Target, pyridoxamine 5'-phosphate oxidase from Flavisolibacter (possibly one domain of it): MIGHLTETECKGFLKKEIVGRIGCSVNDETYVVPVNYLFDGNNIIAHSQEGKKIEMMRLNPKVCFEADDMKTLKNWRSVIAWGTYKEITDDTEKWDTLHNFVNRMMHFKFSETALPPEIMPQRMHPRSGKLKTVVFKIIIDKLTGRYEIEDE
Binder, the starting nanobody: QVQLVESGGGLVQAGGSLRLSCTASGRTGSIIELAWFRQAPGKERDRVSAILSLLDFTWYHDSVKGRFTISRDNAKNTVYLQMNSLKPEDTAVYYCAAYQSIPSDPYGYRVYWGQGTQVTVSS

Here is the predicted structure of the unmutated complex.
């Protein structure tokens, strides 16, 4: 059957997943990229290196976010959040956020599928500190969810 | 369980340098963070510097920025604190700390402490 997730189910889903996609736009240019995230109950929190998505979200902070667990074409859940991009600039808040990401990664068990390189925060050889890590949140304004479960 | 052993403390003249070491042993998997704290007589224990596992990201207290450098050697399970341009105010017992994730709680952690090493900076 196909249905809608309640707000509580949407939040529970977001809390369990660790990968989603951010959609952003500037002047009719649209851009969609995967991100590693945490859900704190009200916000999508993520980190990224400087780059195109960060530049775009600084110019237009109205964004969306999507996460799903597509098990089969007849067994899946999907949540979409619409919200506002805001950078976290306080050093203590940034440290606490990155600490939580590392703690979450310690609990994450990699399946046969590797995470995209942008989501993997540590590399085998550090770059000379040239890329600045940006920590940010999406303050959620609207949250919707859908699912399909195969009937017996 | 994690055991931490600090070394490298001592007496040094102001403007001098010391390098602290902390070696972790036991069940060292899933360590989130390694940190250095210090406690002067009659004062609270304060965080001096920290380094995250898995990320090339470090933190420094403002009073030591530019003078102290935290680093690690994963092959030796050792974290270092290079302390340069030492001041009498840096006199304290320096403690190593390890933050380890809790398997049943993705947001919780345990903290383990070393015994501390004395650093004394004379005028």
């Amino acid at each position: 059957m196909i249905g809608h997730l309640t707000e509580t189910e949407c939040k529970g889903f977001l809390k369990k997943e660790i990968v989603g996609r951010i959609g952003c736009s500037v002047n009719d240019e649209t851009y969609v990229v995967p991100v590693n995230y945490l859900f704190d109950g009200n916000n999508i929190i993520a980190h990224s290196q400087e780059g195109k998505k960060i530049e775009m979200m600084r110019l237009n902070p109205k964004v969306c976010f999507e996460a799903d667990d597509m098990k089969t074409l007849k067994n899946w859940r999907s949540v979409i959040a619409w919200g506002t991009y805001k950078e976290i600039t306080d050093d203590t808040e940034k440290w606490d956020t990155l600490h939580n990401f590392v703690n979450r990664m310690m609990h994450f068990k990699f399946s046969e599928t590797a995470l995209p390189p942008e989501i993997m925060p540590q590399r085998m050889h550090p770059r000379s500190g040239k890329l600045k890590t940006v920590v940010f949140k999406i303050i959620i304004d609207k949250l919707t969810g859908r699912y399909e479960i195969e009937d017996e | 369980q994690v055991q931490l052993v600090e070394s490298g403390g001592g007496l040094v003249q102001a403007g001098g340098s010391l390098r602290l070491s902390c070696t972790a042993s036991g069940r060292t998997g899933s360590i989130i963070e390694l940190a250095w704290f210090r406690q002067a007589p009659g004062k609270e224990r304060d965080r001096v510097s920290a380094i995250l596992s898995l990320l090339d990201f470090t933190w420094y207290h403002d009073s030591v920025k530019g003078r102290f450098t935290i680093s690690r050697d994963n092959a030796k399970n050792t974290v270092y604190l290079q302390m340069n341009s030492l001041k009498p105010e840096d006199t304290a017992v320096y403690y190593c700390a390890a933050y380890q994730s809790i398997p049943s709680d993705p947001y919780g952690y345990r903290v383990y402490w070393g015994q501390g090493t004395q650093v004394t900076v004379s005028s």

Numbering runs sequentially along each chain, not by an antibody scheme. The nanobody sits on a largely helical face of the target, centered on W95, L98, H99, V102, N103, M106 and H107. In CDR1, I32 packs against H99, V102 and N103, while E33 packs against W95 and hydrogen-bonds to H99. CDR2 supplies a nonpolar patch: A50, L52, L54, L55, F57 and W59. In CDR3, Y99 and Y109 lie against H99, and backbone hydrogen bonds reach N103 and H107. Everything here, structures and effects alike, comes from computed models judged at the binding interface, not from measurements.

Round 1: L55M and W59L

L55M with W59L vs. the reference: predicted equivalent. Both positions are in CDR2. M55 keeps L55's contacts with the target's L98 and V102, and L59 still packs on W95 as W59 does. Both replacements are nonpolar, which may be why little changes. The reference stays as it is.

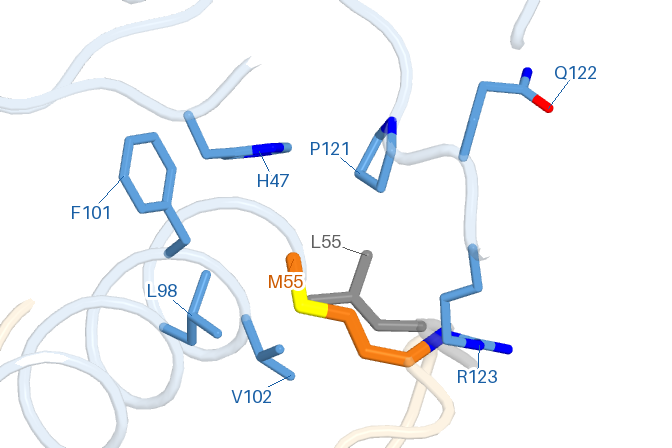
L55M in close-up, old side chain gray, new one orange and target residues blue, including L98, V102 and P121. Dashes in these pictures mark polar contacts in a single prediction; the description keeps to bonds found in a majority of the models.

Round 2: F57L and Y109L

Our model estimates that F57L with Y109L diminishes binding. In the reference, F57 in CDR2 packs on the target's W95 and L98, and Y109 in CDR3 on H99. The variant's own placement is too uncertain to read contacts from. Each leucine is nonpolar but lacks an aromatic ring, a possible reason for the loss; the pair doesn't show which position matters more. Neither mutation is kept.

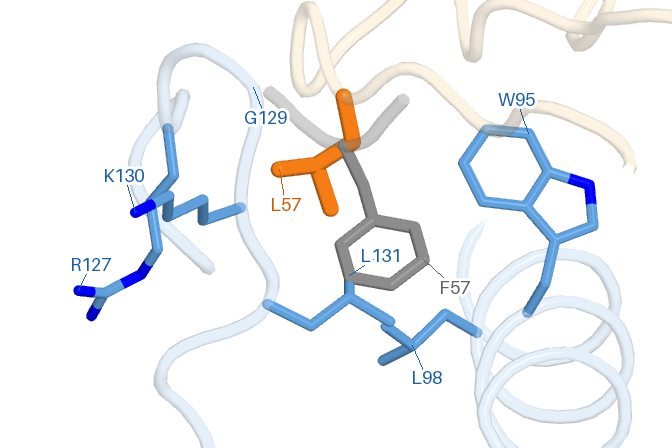
F57L in close-up, with target residues including W95, L98 and L131.

Round 3: L55Y and Y109Q

If L55Y and Y109Q are made, binding to the target is likely to be better. In CDR2, Y55 trades L55's contact with the target's L98 for one with P121, and keeps V102. In CDR3, Q109 replaces Y109's packing on H99 with a hydrogen bond, perhaps helpful because glutamine is polar. Elsewhere, E33 gains a hydrogen bond to W95 and L54 a contact with M105. The two mutations share the credit, and both enter the reference.

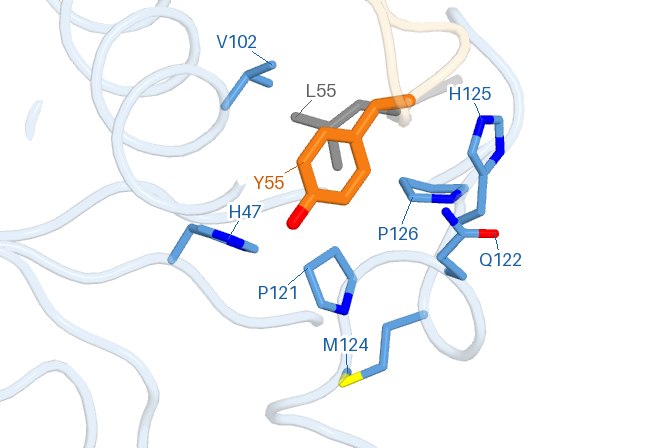
L55Y in close-up, with target residues including V102, P121 and M124.

Round 4: L54F and T58S

Relative to the reference, L54F with T58S is predicted to bind worse. L54, in CDR2, packs on the target's V102, M105 and M106; F54 keeps only M106. Residue 58 makes only marginal contact with W95 as either threonine or serine. The narrower contact at 54 may explain the drop, even though Q109 now also packs on H99. The reference is unchanged.

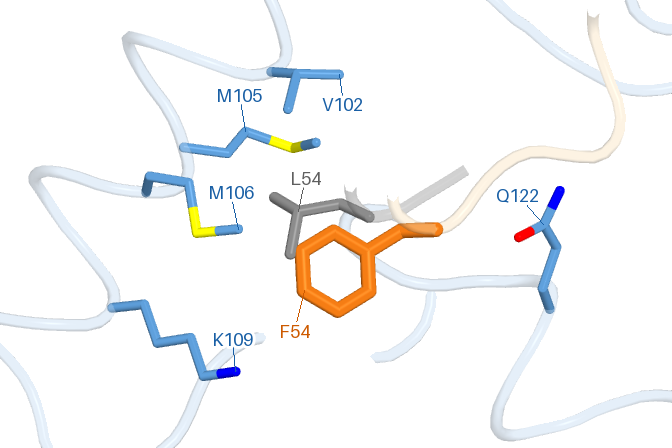
L54F in close-up, with target residues including V102, M105 and M106.

Round 5: L54G and Y55Q

If L54G and Y55Q go ahead, the reference will, by prediction, be the better binder of the target. G54 loses all three of L54's contacts: V102, M105 and M106. Next to it in CDR2, Q55 leaves V102 and P121 for M124. R47, in the framework, gains a salt bridge with the target's D96, but L52 loses L98. Glycine has no side chain to fill a nonpolar site, which may outweigh the gains. Both mutations are dropped.

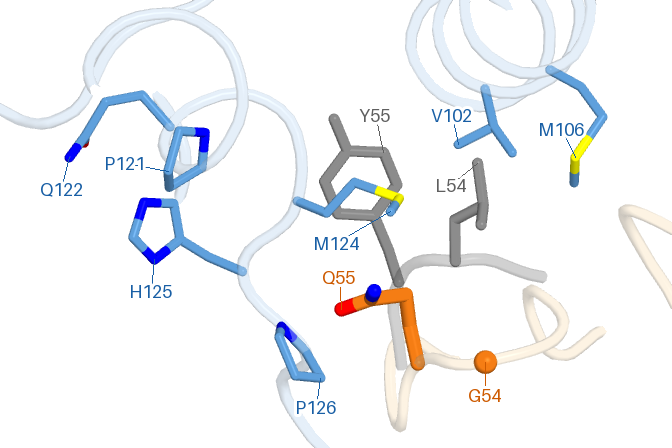
Y55Q and L54G in close-up, with target residues including V102, M106, P121 and M124.

Round 6: S53I and Y99M

S53I with Y99M vs. the reference: predicted weaker. S53, in CDR2, only grazes the target's V102 and M106, and I53 has no lasting contact. In CDR3, M99 loses Y99's packing on H99. The whole pose moves, and E33's hydrogen bond to W95 goes, while W59 gains one to T92. Losing the aromatic ring at 99 may contribute, but the shift blurs the cause. The reference stands.

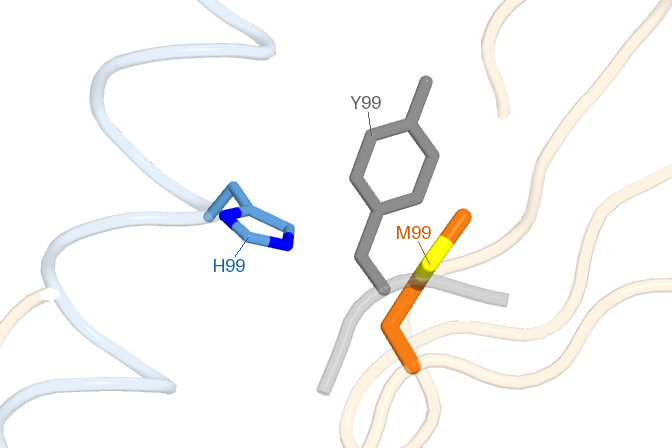
Y99M in close-up, with the target's H99.

Round 7: L52N and F57P

Our model estimates that L52N with F57P diminishes binding by a wide margin. Both residues are in CDR2. In the reference, L52 packs on the target's W95, L98, H99 and V102, and F57 on L98 and T133. No reliable placement emerges for the variant, so its new contacts are unknown. Putting polar asparagine where leucine meets a nonpolar patch is a likely part of the problem. Neither mutation is carried forward.

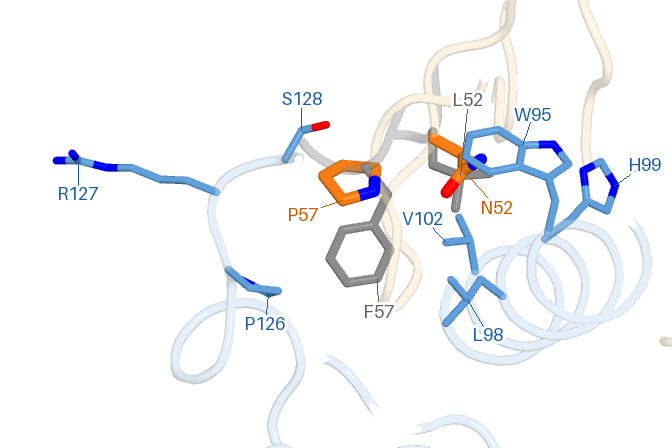
L52N and F57P, with the variant laid onto the earlier design's pose, near target residues including W95, L98, H99 and V102.

Round 8: P106S and G108Y

If P106S and G108Y are made, binding to the target is likely to be poorer. In CDR3, P106 packs on the target's H107, and G108 makes a backbone hydrogen bond to N103. S106 and Y108 hold neither contact. S104 gains a backbone hydrogen bond to H107, without rescuing the prediction. Tyrosine is far bulkier than glycine and may disturb the loop. The reference keeps P106 and G108.

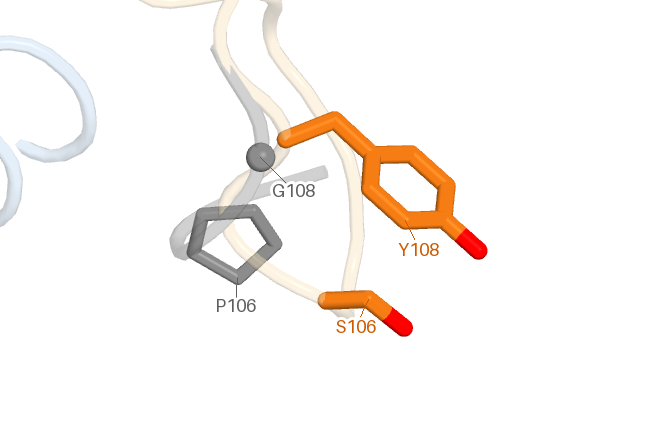
P106S and G108Y, with the old binder laid onto the new pose and no target residue close enough to be drawn.

Round 9: D56G and S101H

Relative to the reference, D56G with S101H is predicted to bind better. D56, in CDR2, sits at the edge of contact with the target's P126 and R127, and G56 has no steady contact. In CDR3, S101 is only marginal, whereas H101 hydrogen-bonds to N103, both backbone and side chain, and to H107, and packs on M106 and H107. Histidine is larger and can both pack and hydrogen-bond, a plausible source of the gain, though D56G may contribute. Both mutations join the reference.

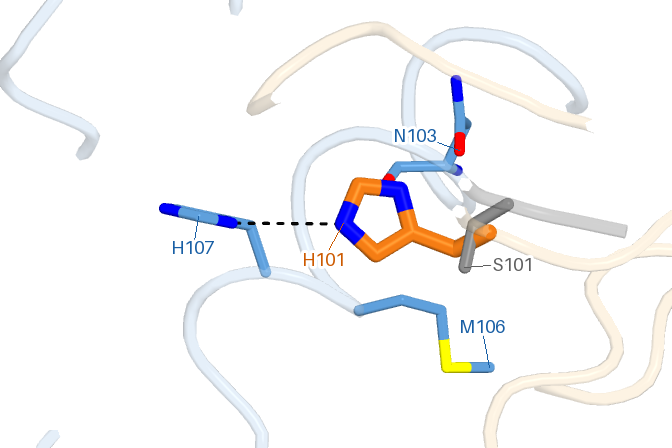
S101H in close-up, with the target's N103, M106 and H107.

Round 10: F57Y and D105H

If F57Y and D105H go ahead, the reference will, by prediction, be matched as a binder of the target. In CDR2, Y57 keeps F57's contact with the target's L98 but gives up W95 and L131. In CDR3, H105 gains a backbone hydrogen bond to H107, while Y107 loses its hydrogen bond to the backbone of K15. Tyrosine preserves the aromatic ring, which may help limit the cost. The reference doesn't change.

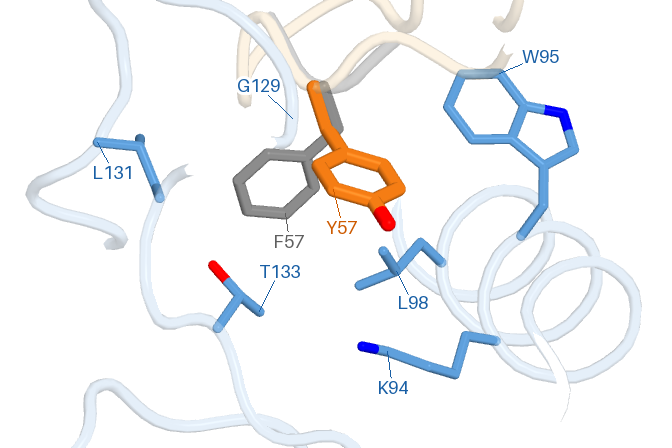
F57Y in close-up, with target residues including W95, L98 and L131.

Round 11: I51E and L54F

I51E with L54F vs. the reference: predicted equivalent. Residue 51, in CDR2, stays at the margin of the target's W95 either way. F54 keeps L54's contact with V102 and adds E112 and M120, a broader footing than F54 has in round 4. K65, in the framework, loses its salt bridge with D91. The wider nonpolar contact may offset that loss. The reference stays put.

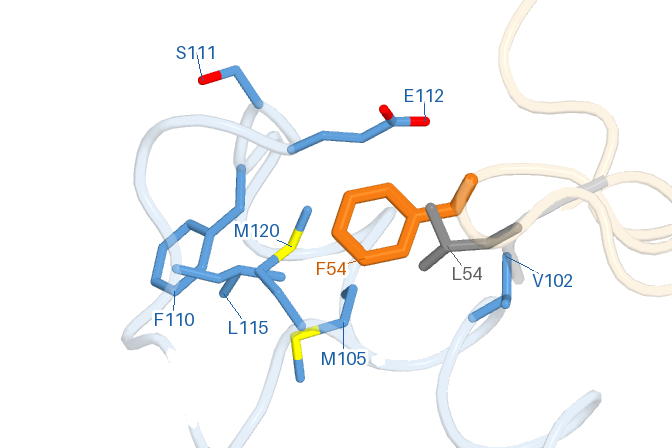
L54F in close-up, with target residues including V102, E112 and M120.

Round 12: Y99Q and Y107D

Our model estimates that Y99Q with Y107D diminishes binding. Both residues are in CDR3. Q99 still packs on the target's H99 and adds a hydrogen bond. D107 forms a salt bridge with R104, but loses Y107's hydrogen bonds to K15 and N103. The pose shifts too, and E33 loses its hydrogen bond to W95. Aspartate suits R104's charge but is much smaller than tyrosine, perhaps too small to replace its contacts. Neither mutation is kept.

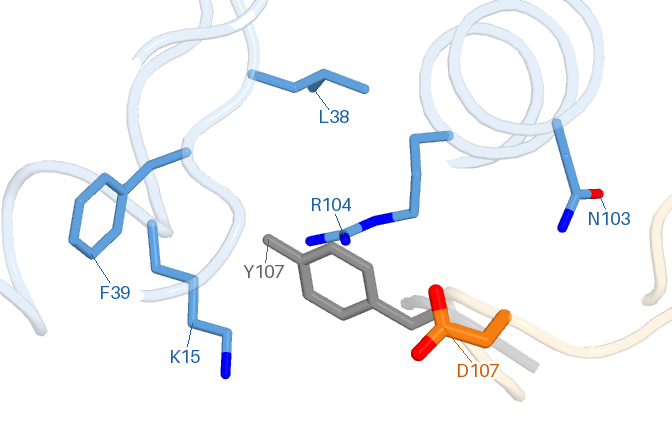
Y107D in close-up, with target residues including K15, N103 and R104.

Round 13: I51D and Y99M

If I51D and Y99M are made, binding to the target is likely to be much poorer. D51, in CDR2, remains marginal to the target's W95, and M99, in CDR3, still packs on H99. The pose shifts, costing E33's hydrogen bond to W95 and F57's contact with L131. These changes don't account for so large a drop. The reference stays.

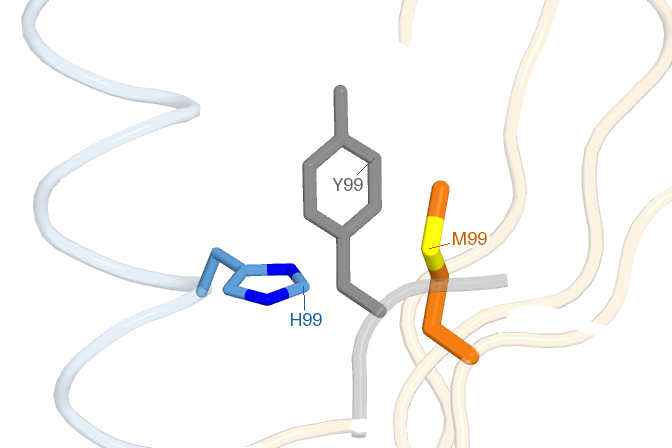
Y99M in close-up, with the target's H99.

Round 14: I32V and E33A

Relative to the reference, I32V with E33A is predicted to bind better. Both residues are in CDR1. V32 keeps all of I32's contacts: the target's H99, V102 and N103. A33 still packs on W95 and H99 but gives up E33's hydrogen bonds to both. Meanwhile R47 packs on W95, F57 makes a backbone hydrogen bond to W95, and W59 hydrogen-bonds to T92. Removing a charge beside W95 may favor closer packing. Both mutations are adopted.

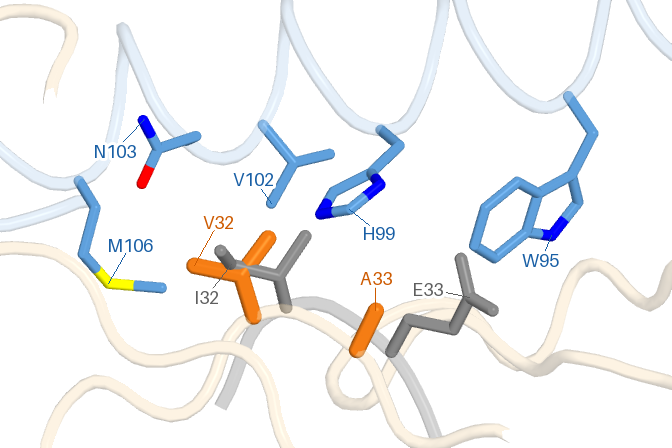
I32V and E33A in close-up, with target residues including W95, H99, V102 and N103.

Round 15: V32I and Q109Y

If V32I and Q109Y go ahead, the reference will, by prediction, be the better binder of the target. In CDR1, I32 touches the same target residues as V32. In CDR3, Y109 still packs on H99 but loses Q109's hydrogen bond to it and its contact with N103. R47's salt bridge with D96 and F57's backbone hydrogen bond to W95 also go. The lost polar link at 109 may matter most. The reference keeps V32 and Q109.

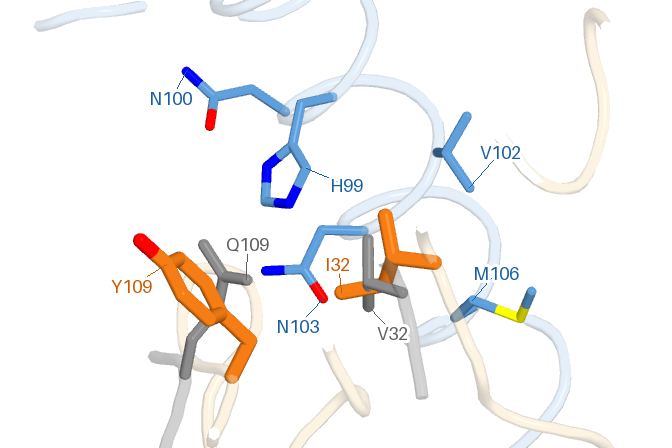
V32I and Q109Y in close-up, with target residues including H99, V102 and N103.

The best design overall is the reference set in round 14, carrying I32V, E33A, L55Y, D56G, S101H and Y109Q. It is predicted to bind far better than the start, with moderate confidence in its modelled interface.

Final design: QVQLVESGGGLVQAGGSLRLSCTASGRTGSIVALAWFRQAPGKERDRVSAILSLYGFTWYHDSVKGRFTISRDNAKNTVYLQMNSLKPEDTAVYYCAAYQHIPSDPYGQRVYWGQGTQVTVSS

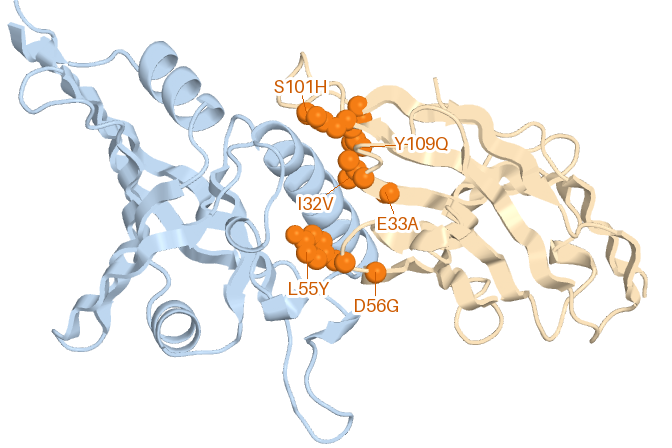
The whole final complex, target pale blue and binder pale orange, with side chains that differ from the start as orange spheres.

What this target wants from a binder

The predictions favor a nonpolar CDR2 against W95, L98 and V102. They support leucine at 52 and an aromatic at 57, where tyrosine matches phenylalanine; the leucine and proline variants at 57 both lose, each alongside another mutation. Position 54 wants a nonpolar side chain: phenylalanine loses in one pair and ties in another, while glycine appears only in a losing pair. Tyrosine at 55 belongs to a winning pair.

In CDR1, small nonpolar residues at 32 and 33 suit H99 and W95, though valine's edge over isoleucine is unproven. In CDR3, the predictions favor tyrosine at 99 and 107, histidine at 101 to engage N103, M106 and H107, and glutamine at 109 to hydrogen-bond with H99. P106 and G108 are best left alone.

What to avoid is polarity at 52, loss of the side chain at 54, and loss of the aromatic ring at 99, where methionine (tried twice) and glutamine appear only in losing pairs. Acids at 51 remain unclear: glutamate ties and aspartate loses badly, each with a different partner. Since every round changes two residues, these are leanings to test one mutation at a time.